Scientist: The target is a DUF6870 domain-containing protein from Clostridia, and the site lies mainly along its N-terminal helices and loops.

The target sequence is: MMTAEEMKAVDIRTVNRDELVDIRDVVIDQDAPKEEKIKSFMRQIRNPYCFKVGNVVVKTTFADTDATLDDRLEHYLRNK

The starting antibody Fv is: VH: QVQLVQSGGGLVKPGGSLRLSCAASGFTFSNNGMSWIRQAPGKGLEWVSDISYDGGETEYADFVKGRLTISRDNVKNSMYLHMNSLRVEDTAVYYCARINQFSSVWGQGTLVTVSA VL: EIVMTQSPGTLSLSPGETATLSCRASQMVNKYHVAWYQQRRGQAPRLLIYGASRRYTDTPDRFRGSGSGTDFILTISRLEPEDFAVYYCQYQHEGPATFGQGTKLEIK

Co-folded model of the target and the binder:
């Protein structure tokens, strides 16, 4: 199981893309409480700092904080 | 079984050319970057070149720029090292490898001998 | 360019002893991309340790990696005959791959 530091350390040049989740495949229960939505997302995405959108790899830079990740998750979950 | 099987080595004179091949199986080749690493007889491991998963980006060690070209064919699940203008100091076992943060897979190695 | 420098060049020990191998990076590195490889004579390199301290699949628990910053250590406890081989540290993150020059672990 990867630690947060291992997740943040992923290098898009060398990552095995089979190990990345396409965020479009993440399924969130629109009726669930916010905390349950977050738990479901975190379980499905594997690495919230590095994932795919279709064929495009998206990586959060090393400079981003947990607060920045929380902001992105809240925006994403609001639109679900 | 995850496997890399190499071919294409041999004996060539200085200034000559060879193409090394690396065939992959047991994993999604087109989702992984690949590397060539070499080892001269009795010497250590030396990185030669990388190619991105789709072939869009390549990198080379300074000692081989302009003489060696990495390429891949994602339909055939194969990677190649096109070697030109070979020198005696290029004599080595050449390994193909998939190296990432959490794992690596190596081919069996292919000997290239450059000798007058 | 990051240079990985290993010491000692050769280490002579007997089975059952403990080996300590050092790898020093020329500057601060991201330890999550530091790896250790074993190469037995006539074979391809085999990954032992990734992320400075994580054992790869089938790596015996007598192999332990540690370190951060510029200094990394591979410790091999209770040496078995098959452990007498050459060991390389390796690094690649946001730049060219580099291998250390190797430490040969030989039977005394």
């Amino acid at each position: 199981m990867m630690t947060a530091e291992e997740m943040k350390a992923v290098d898009i040049r060398t990552v095995n893309r089979d190990e990345l989740v396409d965020i479009r495949d993440v399924v969130i229960d629109q009726d669930a409480p916010k905390e349950e939505k977050i738990k479901s997302f975190m379980r499905q995405i594997r690495n919230p700092y590095c994932f795919k959108v279709g064929n495009v790899v998206v990586k959060t830079t090393f400079a981003d904080t947990d607060a920045t990740l929380d902001d992105r998750l809240e925006h994403y979950l609001r639109n679900k | 079984q995850v496997q890399l099987v190499q071919s294409g080595g041999g004996l060539v004179k200085p200034g000559g050319s060879l193409r090394l091949s690396c065939a992959a199986s047991g994993f999604t080749f087109s989702n992984n970057g690949m590397s060539w690493i070499r080892q001269a007889p009795g010497k250590g491991l030396e990185w030669v070149s990388d190619i991105s998963y789709d072939g869009g980006e390549t990198e080379y060690a300074d000692f081989v720029k302009g003489r060696l070209t990495i390429s891949r064919d994602n339909v055939k699940n194969s990677m190649y090292l096109h070697m030109n203008s070979l020198r005696v100091e290029d004599t080595a076992v050449y390994y193909c490898a998939r190296i990432n943060q959490f794992s690596s897979v190596w081919g069996q190695g292919t000997l290239v001998t450059v000798s007058a | 360019e990051i240079v990985m420098t290993q010491s000692p060049g050769t280490l002579s020990l007997s089975p059952g002893e403990t080996a300590t191998l050092s790898c020093r990076a020329s500057q601060m590195v991201n330890k999550y991309h530091v790896a250790w490889y074993q190469q037995r004579r006539g074979q391809a390199p085999r990954l032992l340790i990734y992320g400075a301290s994580r054992r790869y699949t089938d790596t015996p628990d007598r192999f332990r990696g540690s370190g951060s910053g510029t200094d990394f250590i591979l410790t091999i406890s209770r040496l078995e005959p098959e452990d007498f081989a050459v060991y390389y540290c390796q690094y690649q993150h946001e730049g060219p791959a580099t291998f250390g020059q190797g430490t040969k672990l030989e039977i005394k």

How do they meet?

Colleague: Every structure and effect on binding here is a computer prediction, not a measurement. Numbering runs sequentially along each chain, with antibody residues marked heavy or light. Heavy CDR-H1 holds target Asn16 to Asp18, while CDR-H3 and the light chain meet the target between Met1 and Asp11.

Scientist: What does light Arg54Tyr do in CDR-L2?

Colleague: It is predicted to be strongly deleterious. The arginine forms a salt bridge with target Glu6 and a hydrogen bond to the backbone of target Met1. Losing its positive charge probably matters, though the variant yields no reliable structure to inspect.

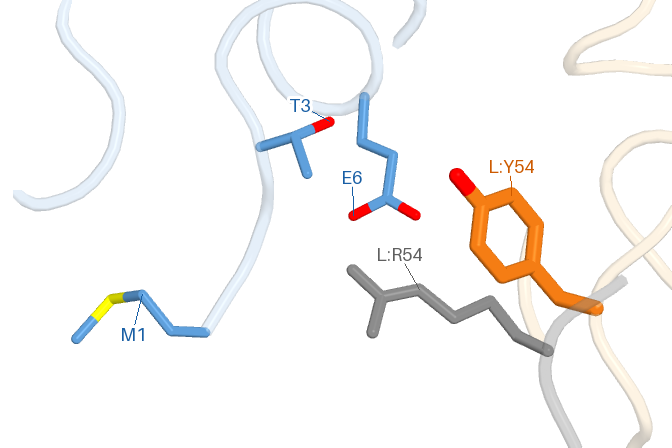
Light Arg54Tyr is shown with the old side chain in gray, the new one in orange, and target Met1, Thr3 and Glu6 in blue. Dashes in these pictures mark polar contacts in a single prediction; some don't hold up in repeat predictions, and the text doesn't count them.

Scientist: And heavy Asn31Asp, in CDR-H1?

Colleague: That is predicted to impair binding severely. The asparagine lies against target Arg17 and Asp18, pairing backbones with the former and hydrogen bonding to the latter. Aspartate may repel Asp18, but the variant's placement is too uncertain to confirm that.

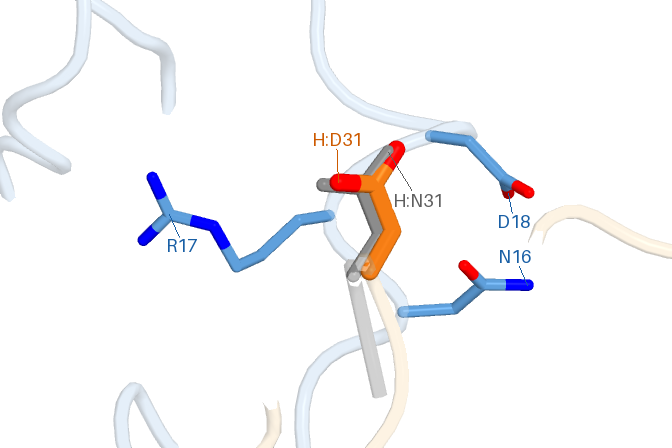
Heavy Asn31Asp is shown with target Asn16, Arg17 and Asp18.

Scientist: What about light Tyr32Gln, in CDR-L1?

Colleague: It is predicted to be beneficial and becomes the baseline. Both side chains rest against target Glu5, Glu6 and Ala9, so local contacts don't explain the gain. Elsewhere, heavy Asn100 hydrogen bonds to the target Thr14 backbone, light Gln92 meets Thr14, and heavy Phe102 reaches Glu6, while light His93 loosens from target Asp11.

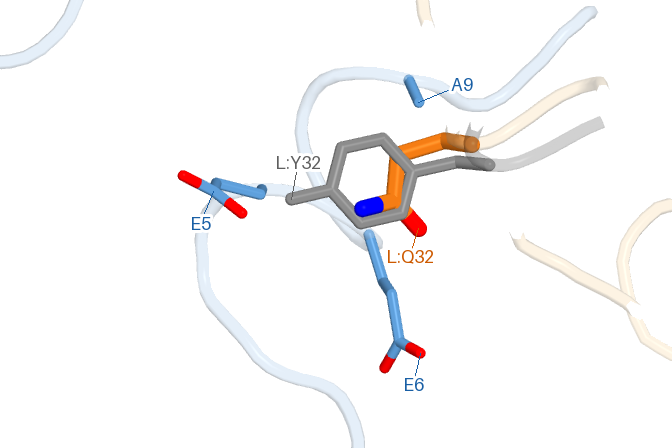
Light Tyr32Gln appears beside target Glu5, Glu6 and Ala9.

Scientist: How does heavy Phe102Leu fare in CDR-H3?

Colleague: The mutation is predicted to be deleterious. Phenylalanine spans target Met2 and Glu6, whereas leucine keeps only Met2. The broad ring seems to cover this patch better, and it stays.

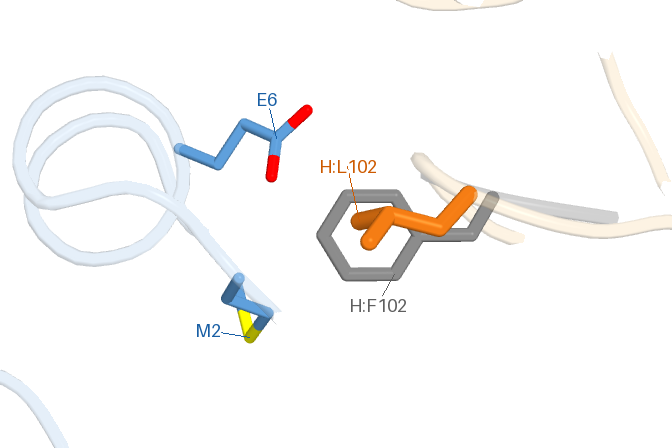
Heavy Phe102Leu is drawn with target Met2 and Glu6.

Scientist: Suppose heavy Tyr53Lys in CDR-H2 comes with light His93Gln in CDR-L3?

Colleague: Together they are predicted to impair binding greatly. In the baseline, the tyrosine leans on target Arg17 and the histidine grazes target Ala9 and Asp11. Lysine might be repelled by Arg17, but no dependable pose emerges, and neither mutation can be blamed alone.

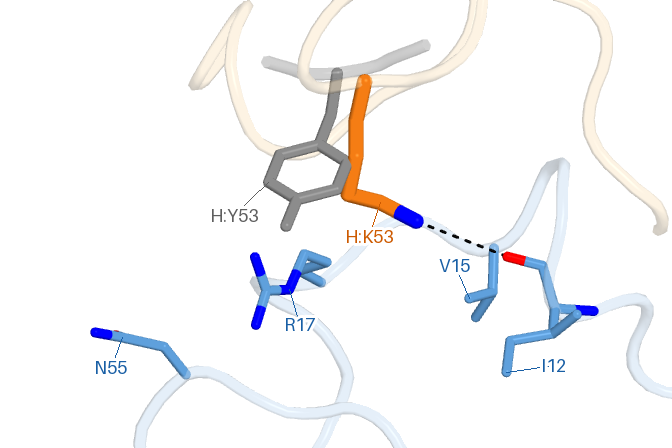
Heavy Tyr53Lys is shown with target Ile12, Val15, Arg17 and Asn55.

Scientist: What happens with heavy Gln101Ile, in CDR-H3?

Colleague: It is predicted to be deleterious. Glutamine hydrogen bonds to the target Glu6 backbone, which isoleucine's side chain cannot do. Isoleucine instead nestles against target Ala9 and Val10, and heavy Phe102 also reaches Val10. That packing apparently fails to repay the lost bond and the release of target Thr14 by heavy Asn100 and light Gln92.

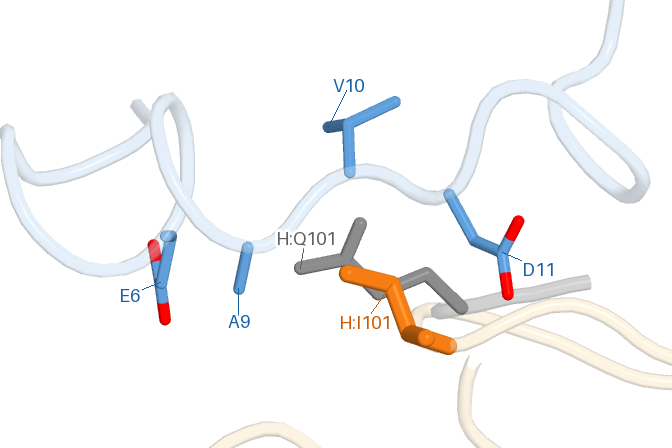
Heavy Gln101Ile appears with target Glu6, Ala9, Val10 and Asp11.

Scientist: And heavy Thr28Asp in CDR-H1 with heavy Ile99Gln in CDR-H3?

Colleague: This variant is predicted to impair binding. Threonine's hydrogen bond to target Asp18 gives way to a plausibly repulsive pairing of negative charges, while heavy position 99 only skims target Thr14 either way. Heavy Gln101 gains contacts with target Ala9 and Val10, but heavy Asn32 loses its packing against target Asn16, and heavy Asn100 and light Gln92 leave Thr14. The mutations' separate effects are unknown.

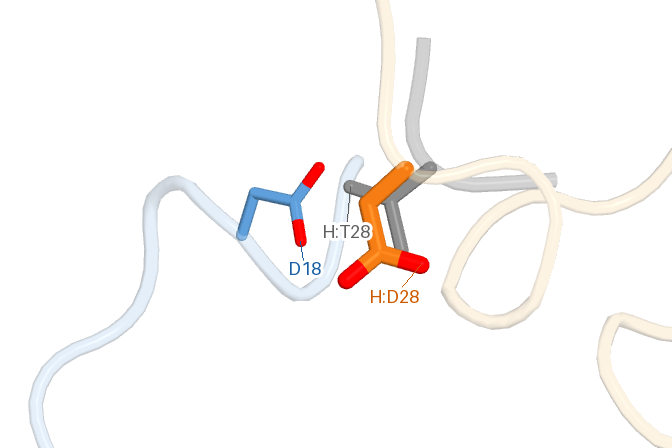
Heavy Thr28Asp is drawn beside target Asp18.

Scientist: What does light Gly95Trp do in CDR-L3?

Colleague: It is predicted to improve binding, and joins light Gln32 in the baseline. Glycine hardly reaches target Arg13, whereas tryptophan lies against it, and heavy Glu57 gains a salt bridge to the same arginine. Aromatic rings suit arginine's flat, charged end, which may contribute.

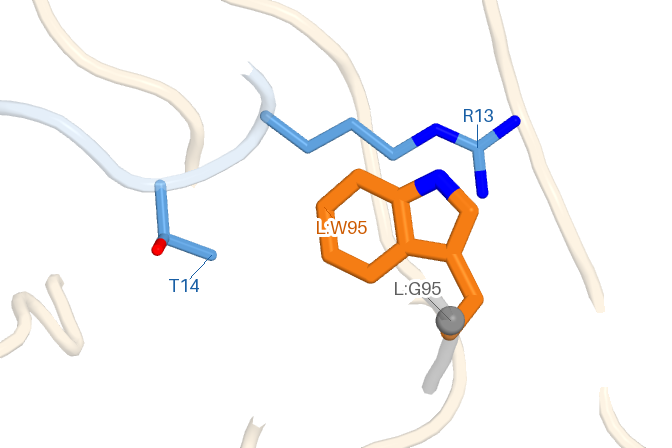
Light Gly95Trp is shown with target Arg13 and Thr14.

Scientist: What if light Glu94Gly and light Trp95Gly come together in that loop?

Colleague: The pair is predicted to be deleterious, so the baseline holds. Light position 94 keeps its backbone hydrogen bond to target Asp11, but the packing against target Arg13 fades. Undoing the previous gain could account for this, though adjacent glycines might also slacken the loop.

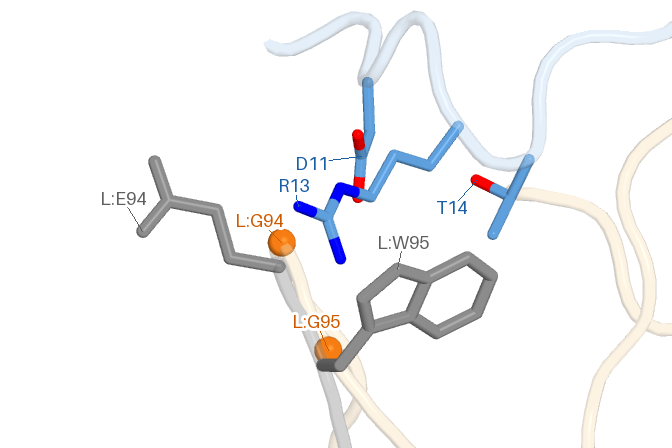
Light Glu94Gly and Trp95Gly appear with target Asp11, Arg13 and Thr14.

Scientist: How about heavy Gly33Phe in CDR-H1 with light His93Tyr?

Colleague: This combination is predicted to be beneficial, and both are carried forward. Phenylalanine covers target Arg13 and Thr14, where glycine has no lasting contact. Histidine only brushes target Asp11, while tyrosine settles against it and hydrogen bonds to target Lys59.

Nearby, Arg13 trades salt bridges with heavy Glu57 and Glu59 for pairing with heavy Asp50. Heavy Tyr53 gains hydrogen bonds to the target Ile12 and Arg13 backbone, and heavy Asn100 loses its bond to Thr14. The rings may fill out the interface, but neither earns the credit alone.

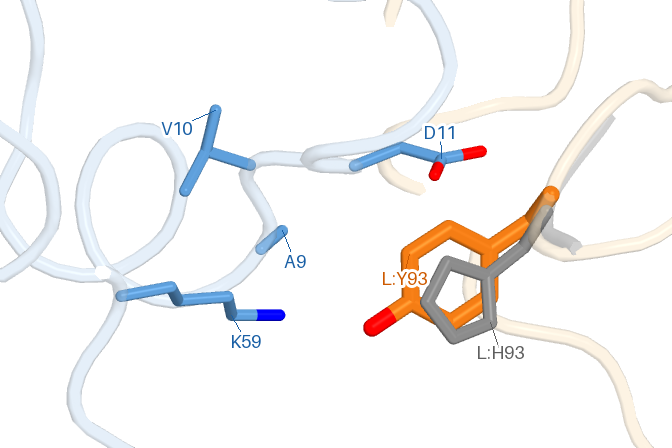
Light His93Tyr is drawn with target Ala9, Val10, Asp11 and Lys59.

Scientist: What comes of heavy Gln101Val with heavy Phe102Arg?

Colleague: They are predicted to impair binding. Arginine keeps contact with target Met2 and forms a salt bridge with target Glu6. However, valine loses the hydrogen bond to the Glu6 backbone and scarcely meets target Asp11, and heavy Asp50 parts from target Arg13. The new charge pair seems insufficient to offset the combined losses.

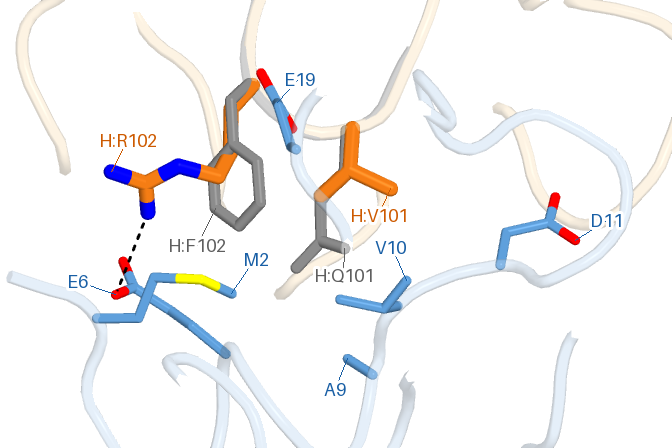
Heavy Gln101Val and Phe102Arg appear with target Met2, Glu6, Ala9, Val10, Asp11 and Glu19.

Scientist: And the reversal, light Gln32Tyr?

Colleague: It is predicted to be neutral, and glutamine stays. Either residue sits against target Glu5, Glu6 and Ala9, so glutamine's earlier advantage appears to depend on the surrounding sequence.

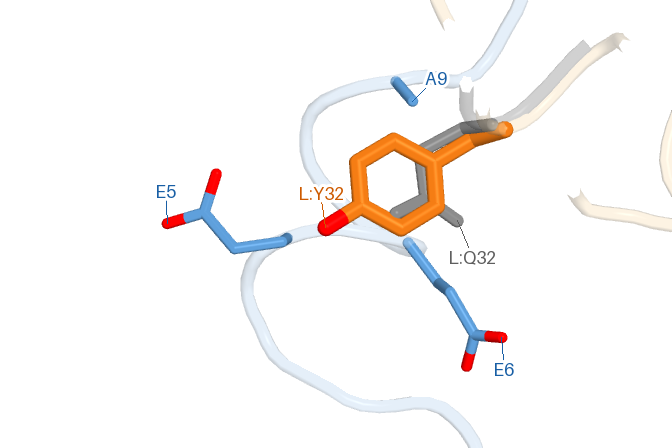
Light Gln32Tyr is shown beside target Glu5, Glu6 and Ala9.

Scientist: What about heavy Phe102Asp?

Colleague: Aspartate is predicted to be deleterious there. It gives up the packing against target Met2 and Glu6 and puts a negative charge near target Glu19. Both changes probably hurt, even though heavy Asn100 regains its bond to the target Thr14 backbone.

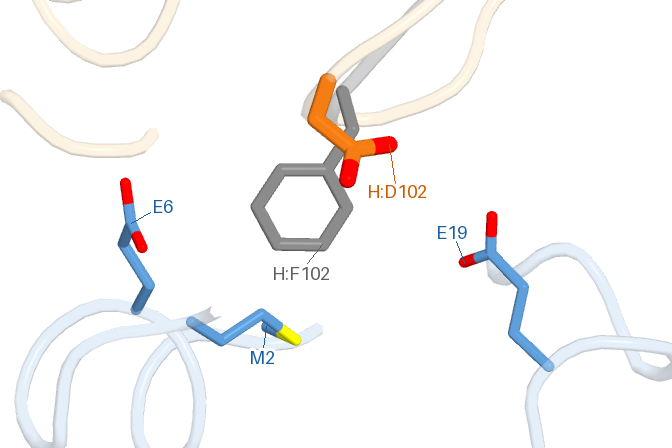
Heavy Phe102Asp is drawn with target Met2, Glu6 and Glu19.

Scientist: How does light Trp95Gly fare alone?

Colleague: It is predicted to leave binding about unchanged, and the baseline keeps tryptophan. This position now hydrogen bonds to target Arg13 through its backbone, as glycine also can, and the variant adds packing between light His33 and target Ala9. Perhaps heavy Phe33, by covering Arg13, makes the tryptophan ring dispensable.

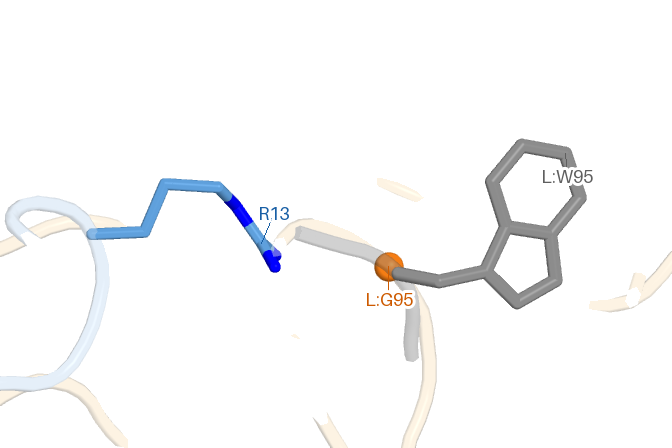
Light Trp95Gly appears next to target Arg13.

Scientist: And heavy Arg98Ser, at the base of CDR-H3?

Colleague: That mutation is predicted to be neutral and is not retained. Arginine has only a glancing contact with target Asn16, and serine has no persistent one. Heavy Tyr53 gains a hydrogen bond to the target Thr14 backbone while heavy Asn32 loses its bond to Asn16, possibly an even trade.

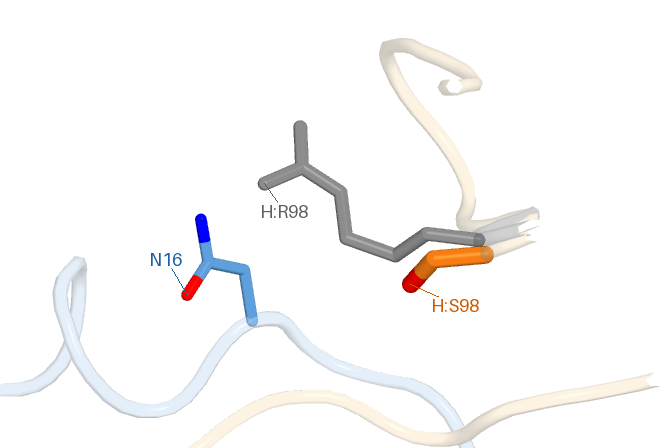
Heavy Arg98Ser is shown with target Asn16.

Scientist: Which design comes out best overall?

Colleague: The one carrying heavy Gly33Phe and light Tyr32Gln, His93Tyr and Gly95Trp. It is predicted to bind far better than the start, with moderate confidence in the modelled interface.

Its sequence is: VH: QVQLVQSGGGLVKPGGSLRLSCAASGFTFSNNFMSWIRQAPGKGLEWVSDISYDGGETEYADFVKGRLTISRDNVKNSMYLHMNSLRVEDTAVYYCARINQFSSVWGQGTLVTVSA VL: EIVMTQSPGTLSLSPGETATLSCRASQMVNKQHVAWYQQRRGQAPRLLIYGASRRYTDTPDRFRGSGSGTDFILTISRLEPEDFAVYYCQYQYEWPATFGQGTKLEIK

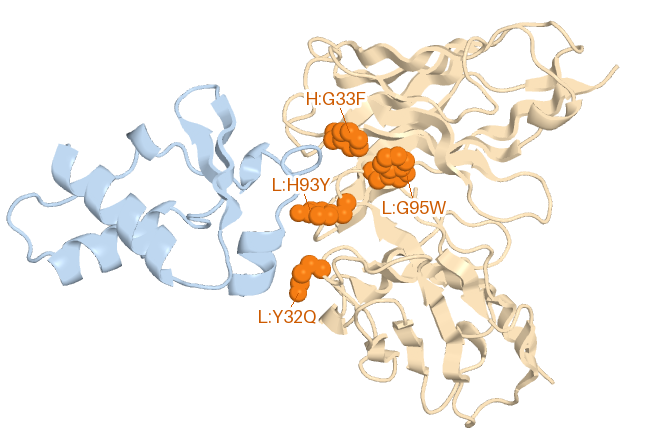
The whole final complex shows the target in pale blue, the antibody in pale orange, and side chains that differ from the start as orange spheres.

Scientist: So what does this target want from a binder?

Colleague: Around target Met2 and Glu6, the predictions favor a positive charge at light Arg54, a hydrogen bond donor at heavy Gln101 and an aromatic ring at heavy Phe102. Near target Asn16 to Asp18, they favor uncharged polar residues at heavy Thr28, Asn31 and Asn32, with heavy Tyr53 against target Arg17. Heavy Phe33 and light Tyr93 are favored as a pair, covering target Arg13, Thr14 and Asp11 and reaching Lys59, with acidic heavy Asp50 meeting Arg13. Once that pair is present, light position 32 tolerates glutamine or tyrosine, and light position 95 tryptophan or glycine.

The predictions argue against placing acidic side chains near target Asp18 or Glu19, shrinking heavy Phe102, or giving up polar bonds to target Glu6 for more hydrophobic side chains.